# Substitutions in a Helical Minibinder Against a Response Regulator

The target was a response regulator from Sphingomonadales, or possibly one domain of it, and the binder was a 68-residue miniprotein. All structures and binding effects described here were computed, not measured experimentally.

Target sequence: MHALIIEQDAWVVLMIEDALADAGYTSFDVAGSGADAMALAEKRCPDLITSDVRLGACSGIDTVRSICSNRCIPVVFVTATGWEVRHTNRDLAVVQKPFSPEELKSAIRMAVANPVPLA

Starting binder: SRAELNRELATLRNMYISVSERLAGMRAAVRASGGPDEEAQIREIDAQAPHFLGKIRRKFEKALEEHQ

Predicted starting complex, target first:
Amino acid sequence: MHALIIEQDAWVVLMIEDALADAGYTSFDVAGSGADAMALAEKRCPDLITSDVRLGACSGIDTVRSICSNRCIPVVFVTATGWEVRHTNRDLAVVQKPFSPEELKSAIRMAVANPVPLA
Amino acid sequence: SRAELNRELATLRNMYISVSERLAGMRAAVRASGGPDEEAQIREIDAQAPHFLGKIRRKFEKALEEHQ
Repeated sequence: MHALIIEQDAWVVLMIEDALADAGYTSFDVAGSGADAMALAEKRCPDLITSDVRLGACSGIDTVRSICSNRCIPVVFVTATGWEVRHTNRDLAVVQKPFSPEELKSAIRMAVANPVPLA
Repeated sequence: SRAELNRELATLRNMYISVSERLAGMRAAVRASGGPDEEAQIREIDAQAPHFLGKIRRKFEKALEEHQ
């Protein structure tokens, strides 16, 4: 299974990869911008997306919404400001940084079981 | 293509530098604090370093194999 990781911090990327590998994902794309994320998703549709909420001047929520526009892909947001996501997007799976591997694995299981349409 | 490989290798090199700097910063912060747990904390950081840097090295190897 193939995952797309939308994250600018290399340390966080590697931690997310560890949790995704434990959840059975063996292939990863990594993007640090909304444009790169959309290009990678077009080339290879991911089976799951993880995304930060803030990507510099760009919104990770909007980026994921664009990628998923007519597809139901499991999404987990991994962010330092989890309350921002819950305030505007109550049904989304959110993991607060810093996180444990178990927190991320639990959020992955929930997102796969109940994929939430973003648009 | 060679252009795609070069971009991927540059990204991986930058990732390696960023992770190495994070590890160095963690060690420096522990030494600056100087508490009784300093040596144990340094050992824990050093125990994790090969895992993270090794993942990046394997990504280099995979990128090179895919362009053979």

The site comprised the target's loop residues Gln8 and Asp9 and the following helix, which presented nonpolar Ala10, Trp11, Val13, Leu14 and Met15 beside acidic Glu17 and Asp18. Two binder helices faced it. Each mutant was made from, and compared with, the best design so far, called the incumbent. All substitutions were in the binder.

## The nonpolar patch and its acidic border

Mutant 1 was Glu4Val/Val19Met/Phe52Tyr. Val19, on helix 1, had rested against target Ala10 and Trp11, and Phe52, on helix 2, against target Trp11, Leu14 and Met15; Glu4 had no lasting contact. It scored far below the incumbent. No reliable binding arrangement emerged, perhaps because a longer side chain or an added hydroxyl fitted the nonpolar patch poorly.

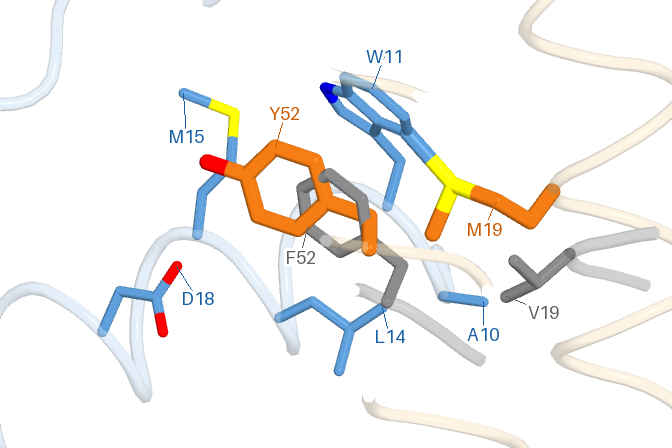
Phe52Tyr and Val19Met, with old side chains gray, new ones orange, and target Ala10, Trp11, Leu14, Met15 and Asp18 blue. Each close-up shows one of several predicted models, with close polar atoms joined by dashes; the text goes by what most predictions agree on, which may be fewer bonds.

Mutant 2 carried Arg27Tyr/Lys55Met/Ile56Val. Lys55 had formed salt bridges with target Glu17 and Asp18 and hydrogen-bonded to the backbone of target Leu14, which it and Ile56 also lay against. The mutant scored about level with the incumbent and was not kept. Met55 touched the same target residues, Val56 still met Leu14, and position 27 remained out of contact. Nonpolar packing may have offset the lost polar bonds.

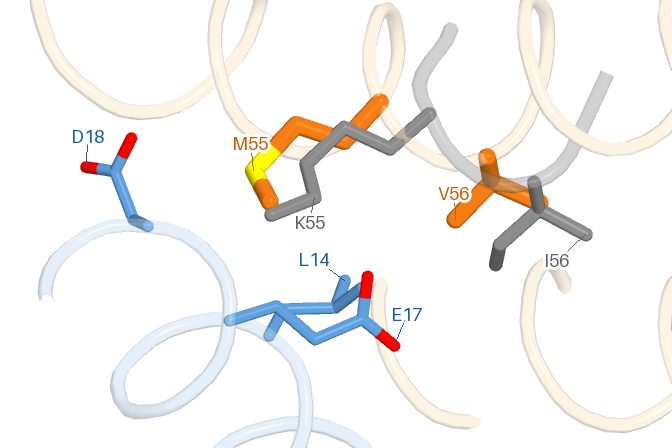
Lys55Met and Ile56Val beside target Leu14, Glu17 and Asp18.

Mutant 3, Arg31Leu/Gln41Arg/His51Arg/Ile56Leu, changed two noncontacting residues along with His51, which had hydrogen-bonded to target Asp18, and Ile56, which had touched target Leu14. It was expected to reduce affinity greatly, and its placement was uncertain. Although arginine complements an acid, it may have been too long to reproduce histidine's bond.

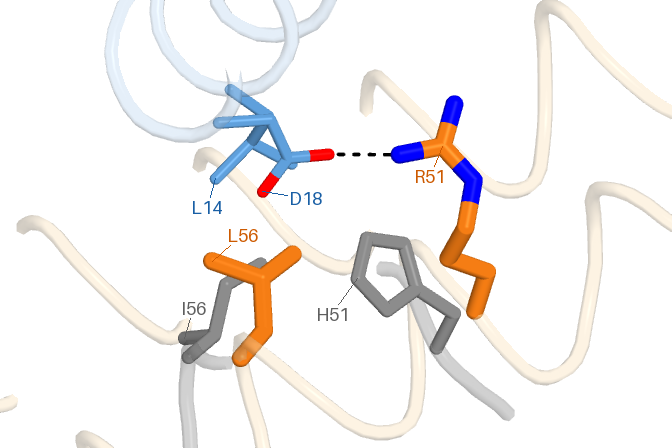
His51Arg and Ile56Leu near target Leu14 and Asp18.

In mutant 4, Arg22Asn/Phe52His/Lys59Glu replaced the central phenyl ring and the residues salt-bridged to target Asp9 (Arg22) and Glu17 (Lys59). It scored far below the incumbent and gave no dependable complex. A polar ring on the nonpolar patch and a negative charge facing Glu17 were both plausible causes.

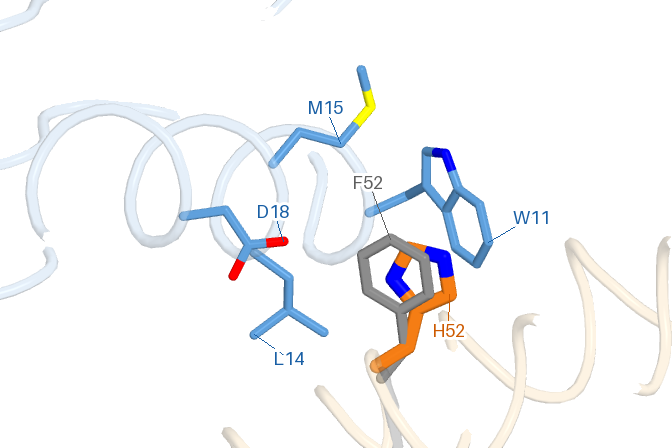
Phe52His overlaid on the earlier pose, with target Trp11, Leu14 and Met15.

Mutant 5, Met15Tyr/Val19Ile/Arg22Tyr/Phe52Val, altered the helix 1 face that had covered target Asp9, Ala10 and Trp11, together with the central ring. Predicted affinity fell steeply, and the binder found no definite position. The tyrosines may have crowded one region while valine left another underfilled.

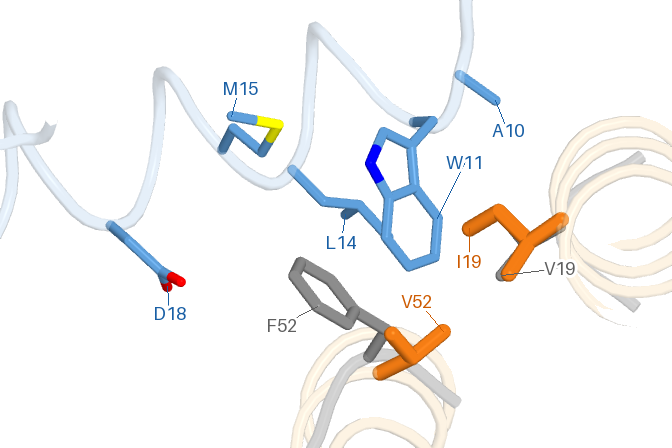
Phe52Val and Val19Ile overlaid on the earlier pose, with target Ala10, Trp11 and Leu14.

Mutant 6 was Arg22Val/Leu23Met/Phe52Leu/Lys59Glu. The first three positions had surrounded target Trp11, and Lys59 had paired with target Glu17. It scored far below the incumbent, without a trustworthy bound structure. Leucine kept position 52 nonpolar, so the loss might have reflected its shape, the charge changes, or both.

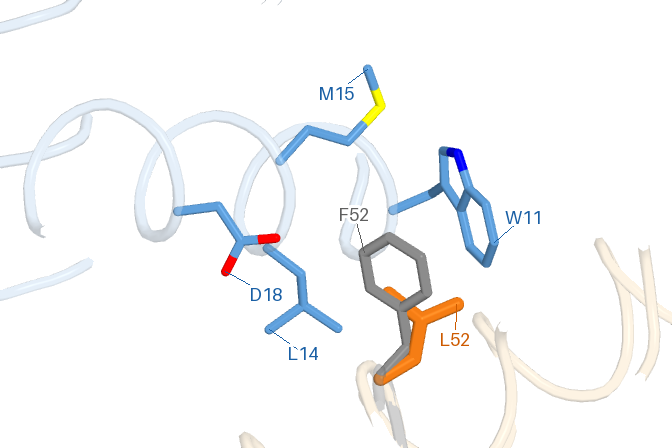
Phe52Leu overlaid on the earlier pose, with target Trp11, Leu14 and Met15.

## The rim near target Ala10 and the helix faces

Mutant 7 carried Ser18Gln/Glu39Pro/Ala40Arg/Ile56Val. Ser18 had only grazed target Ala10, Ile56 had met target Leu14, and the others had no steady contact. It scored above the incumbent and replaced it. Gln18 lay against Ala10 and hydrogen-bonded to its backbone, while Val56 scarcely reached Leu14. Binder Lys55 gained packing against target Asp18, and binder Val19 lost its contact with Ala10. Glutamine's longer reach was a likely contributor, though it was not tested alone.

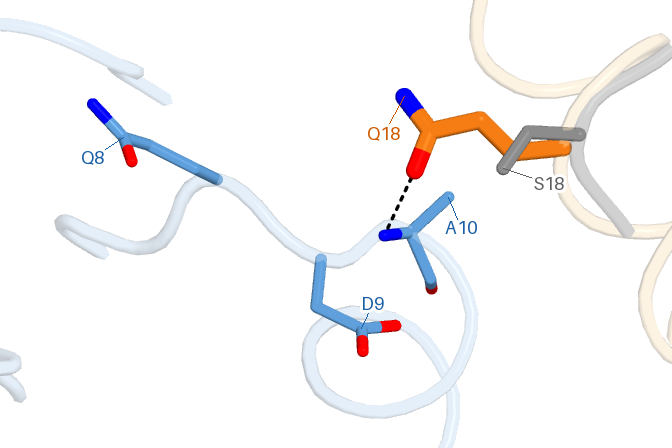
Ser18Gln beside target Gln8, Asp9 and Ala10.

Mutant 8, Val19Leu/His51Asn/Phe52Trp, enlarged two residues adjoining target Trp11 and replaced the histidine bonded to target Asp18. It was expected to reduce affinity sharply. No convincing complex formed, possibly because of crowding around Trp11 or asparagine's shorter reach toward the acid.

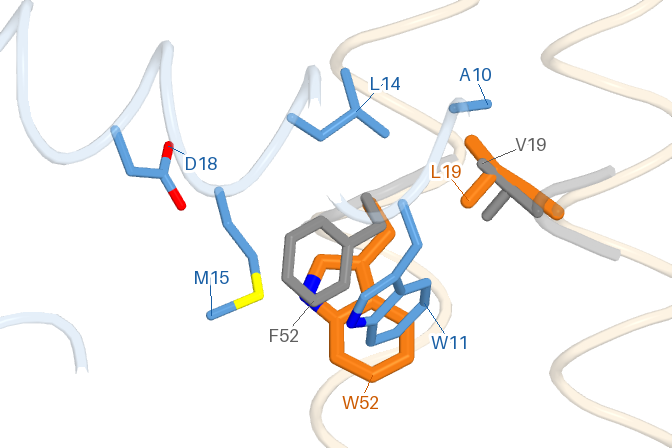
Phe52Trp and Val19Leu overlaid on the earlier pose, with target Ala10, Trp11 and Leu14.

Mutant 9, Val30Ala/Ser33Ala/Gly35Ser/Phe60Met, changed noncontacting residues in both helices and the connecting loop. Predicted affinity was essentially unchanged, and the incumbent stayed. The new residues also lay clear of the target, which probably explained the tolerance.

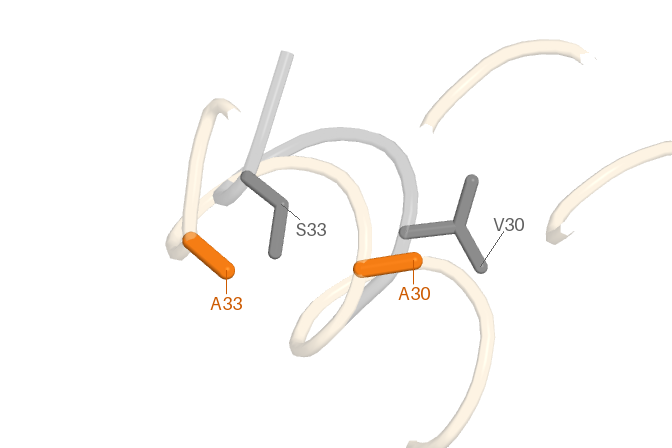
Val30Ala and Ser33Ala, with no target residue close enough to draw.

Mutant 10 was Gln48Phe/His51Arg/Phe52Glu/Lys55Ser. These helix 2 residues had run from a glancing contact with target Trp11, across Leu14, to the acidic pair. It scored far below the incumbent and could not be placed reliably. Burying glutamate against nonpolar residues was probably costly, and serine could not supply lysine's salt bridges or packing.

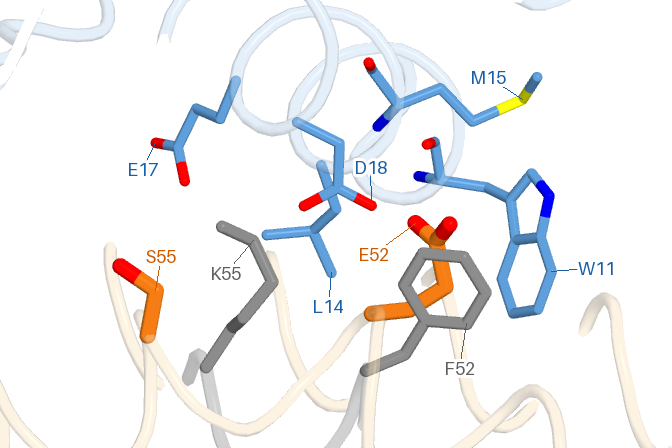
Lys55Ser and Phe52Glu overlaid on the earlier pose, with target Trp11, Leu14, Glu17 and Asp18.

Mutant 11 carried Gln18Ile/Lys55Met/Val56Met. Gln18 had bonded to target Ala10, Lys55 had bridged the acidic pair, and Val56 had brushed target Leu14. It scored below the incumbent. The binder sat differently, with Met56 against target Trp11 and neither Ile18 nor Met55 engaged. Losing polar anchors on both helices may have allowed the shift.

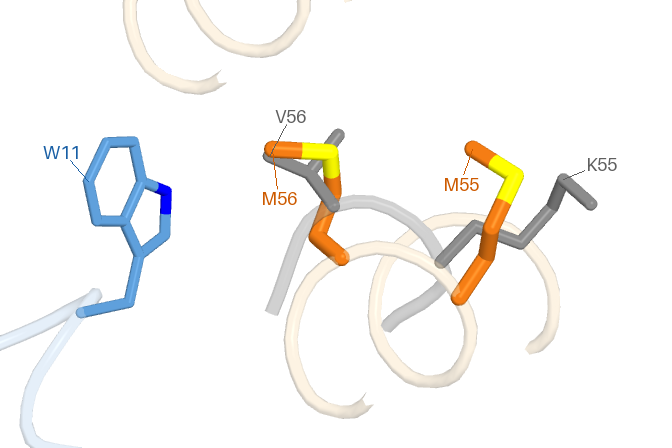
Lys55Met and Val56Met with target Trp11, the old binder overlaid on the new pose.

Mutant 12, Gln18Tyr/His51Tyr/Lys55Asn/Lys59Gly, replaced the polar partners of target Ala10, Glu17 and Asp18. A large drop in affinity was predicted, with no well-defined arrangement. The acids probably lacked countercharges, and glycine may also have loosened helix 2.

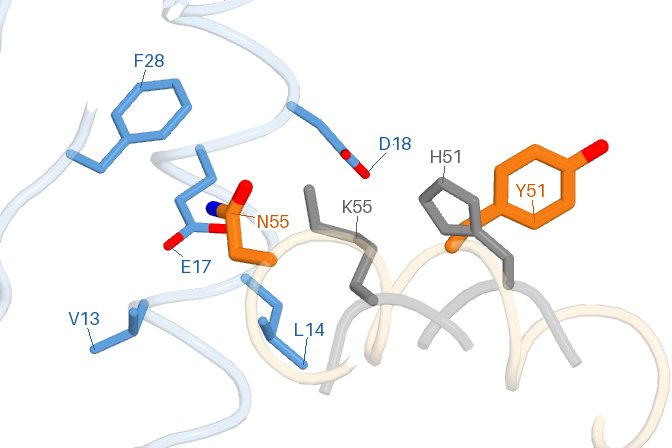
Lys55Asn and His51Tyr overlaid on the earlier pose, with target Leu14, Glu17 and Asp18.

## Around target Trp11 and beyond the contact face

Mutant 13 was Glu21Asp/Gln48Leu/Pro50Val. Of the old residues, only Gln48 had reached the target, skimming Trp11. The mutant scored above the incumbent and succeeded it. Leu48 packed against Trp11, Asp21 and Val50 stayed out of contact, and binder Lys55 lost its packing against target Asp18. Leucine plausibly suited the indole ring better than an amide did, although removing proline might also have steadied helix 2.

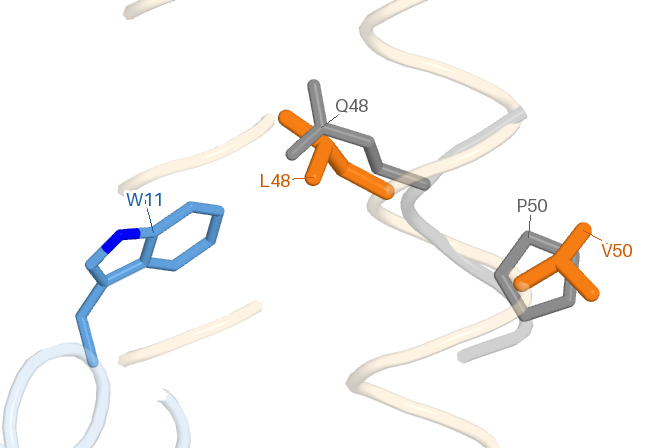
Gln48Leu and Pro50Val with target Trp11.

Mutant 14, Thr11Pro/Tyr16Arg/Arg27Tyr, changed helix 1 residues that had no persistent target contact. It was expected to enhance affinity and became the incumbent. None of the new residues engaged the target. Binder Lys55 regained its packing against target Asp18, but the contacts did not clearly explain the gain.

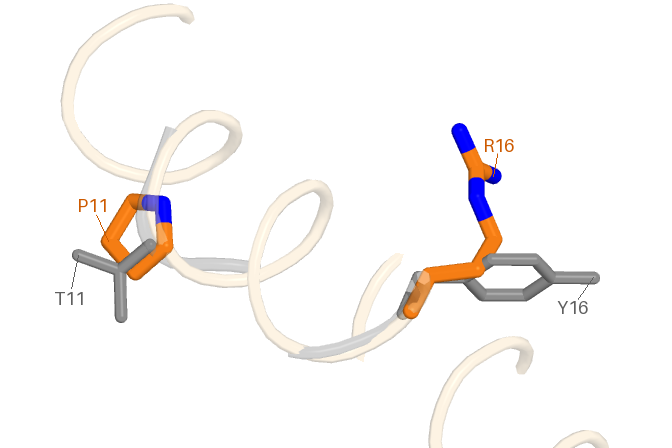
Thr11Pro and Tyr16Arg, with no target residue close enough to draw.

Mutant 15 carried Arg22Lys/Leu48Lys/Phe52Val/Lys59Arg. The first three residues had touched target Trp11, with Phe52 extending to target Leu14 and Met15, while Lys59 had paired with target Glu17. It scored far below the incumbent. The Trp11 contacts and the salt bridge survived, but Val52 reached neither Leu14 nor Met15 of the target. Poorer coverage of the patch, or the new charge at position 48, may have been responsible.

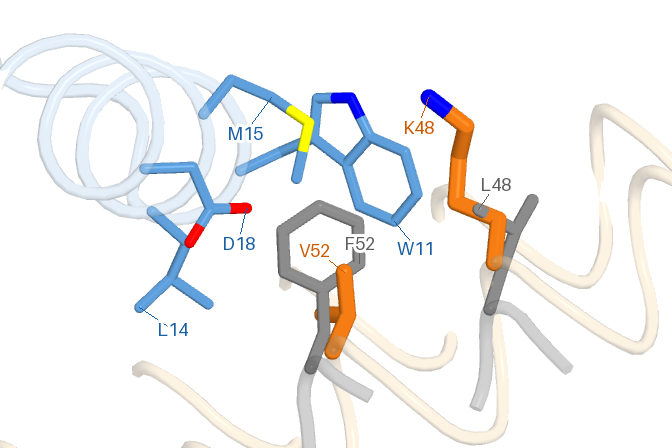
Phe52Val and Leu48Lys with target Trp11, Leu14 and Met15.

Mutant 16 was Met15Gln/Gln18Leu/Leu48Met. Binder Met15 had covered target Ala10 and Leu14, Gln18 had bonded to the Ala10 backbone, and Leu48 had adjoined target Trp11. Expected affinity dropped greatly, and no credible complex emerged. Making a packing residue polar and its hydrogen-bonding neighbour nonpolar probably mismatched both.

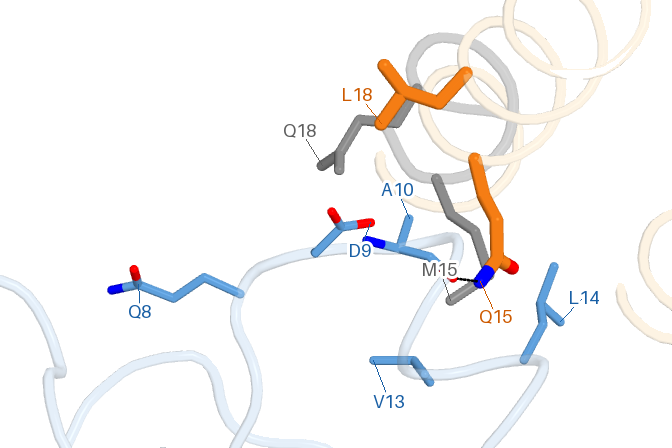
Met15Gln and Gln18Leu near target Asp9, Ala10 and Leu14.

In mutant 17, Met26Ile/His51Arg/Phe52Val replaced residues lying against target Trp11, target Asp18 and the middle of the patch, respectively. It scored far below the incumbent, with its position unresolved. His51Arg and Phe52Val had each appeared in earlier large losses, suggesting poor fit without isolating either.

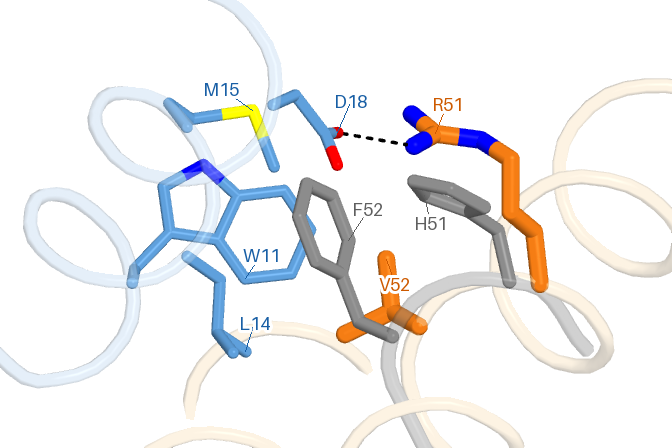
Phe52Val and His51Arg with target Trp11, Leu14, Met15 and Asp18.

Mutant 18, Met15Leu/Gln18Ile/Leu23Val/Phe52Trp, changed two neighbours of target Ala10 and two of target Trp11. It was expected to reduce affinity greatly. Trp52 covered the patch and reached target Asp18, and binder Arg22 regained a salt bridge to target Asp9. However, Ile18 made no backbone bond, binder Val23 and Leu48 missed Trp11, and binder Lys55 lost target Leu14 and Glu17. The larger ring may have displaced its neighbours.

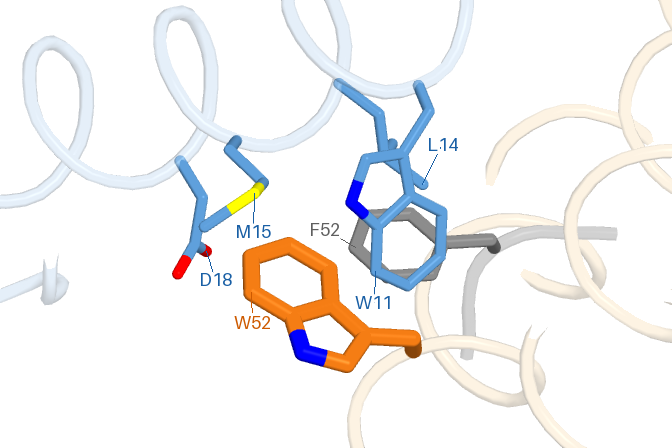
Phe52Trp with target Trp11, Leu14, Met15 and Asp18.

Mutant 19 was Arg22Met/Leu48Phe/Lys55His. Arg22 and Leu48 had flanked target Trp11, while Lys55 had spanned target Leu14 and the acidic pair. It scored far below the incumbent and lacked a reliable binding mode. Short, mostly neutral histidine may have served the acids poorly, or Phe48 may have crowded Trp11.

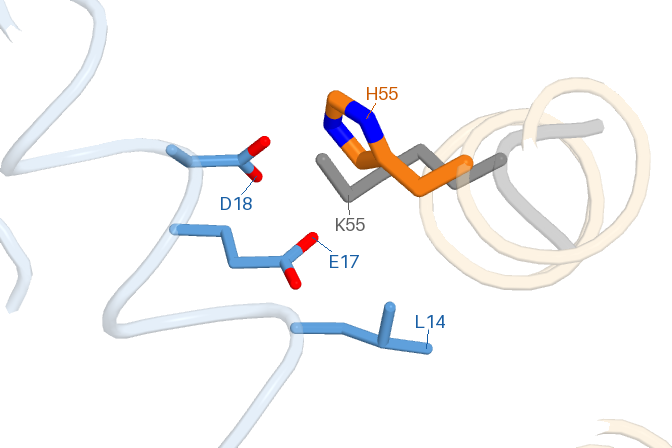
Lys55His overlaid on the earlier pose, with target Leu14, Glu17 and Asp18.

## The interface as a whole

The best design was mutant 14, which added Thr11Pro/Tyr16Arg/Arg27Tyr to Ser18Gln/Glu39Pro/Ala40Arg/Ile56Val and Glu21Asp/Gln48Leu/Pro50Val. It scored far above the starting binder, and its interface was predicted with confidence.

Final binder: SRAELNRELAPLRNMRIQVSDRLAGMYAAVRASGGPDEPRQIREIDALAVHFLGKVRRKFEKALEEHQ

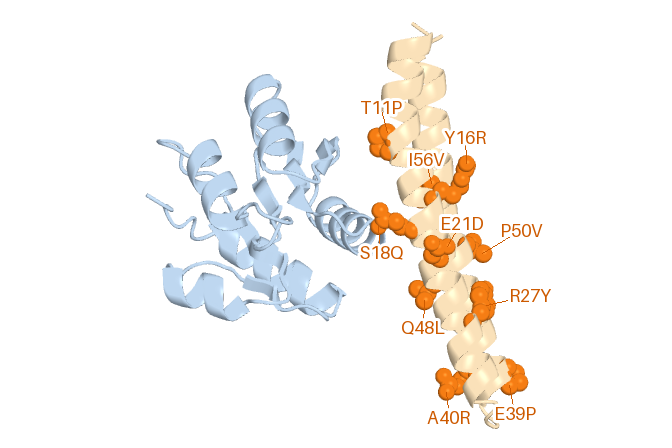
The final complex, with the target pale blue, the binder pale orange and side chains that differ from the start as orange spheres.

The predictions favored a close nonpolar enclosure for target Trp11, built from binder Val19, Leu23, Met26, Leu48 and Phe52, with Arg22 packed alongside. Phe52 also covered target Leu14 and Met15. Every mutant that replaced it scored far below its incumbent, although each carried other substitutions too.

At the edges, the favored binder had nonpolar Met15 over target Ala10 and Leu14, and Gln18 hydrogen-bonded to the Ala10 backbone. Binder His51 supplied a hydrogen bond to target Asp18, while Lys55 and Lys59 gave the acidic pair positive partners, though methionine at 55 was tolerated in one combination. The predictions argued against changing the size or polarity of position 52, replacing His51, placing an acid opposite target Glu17, or removing several polar anchors together.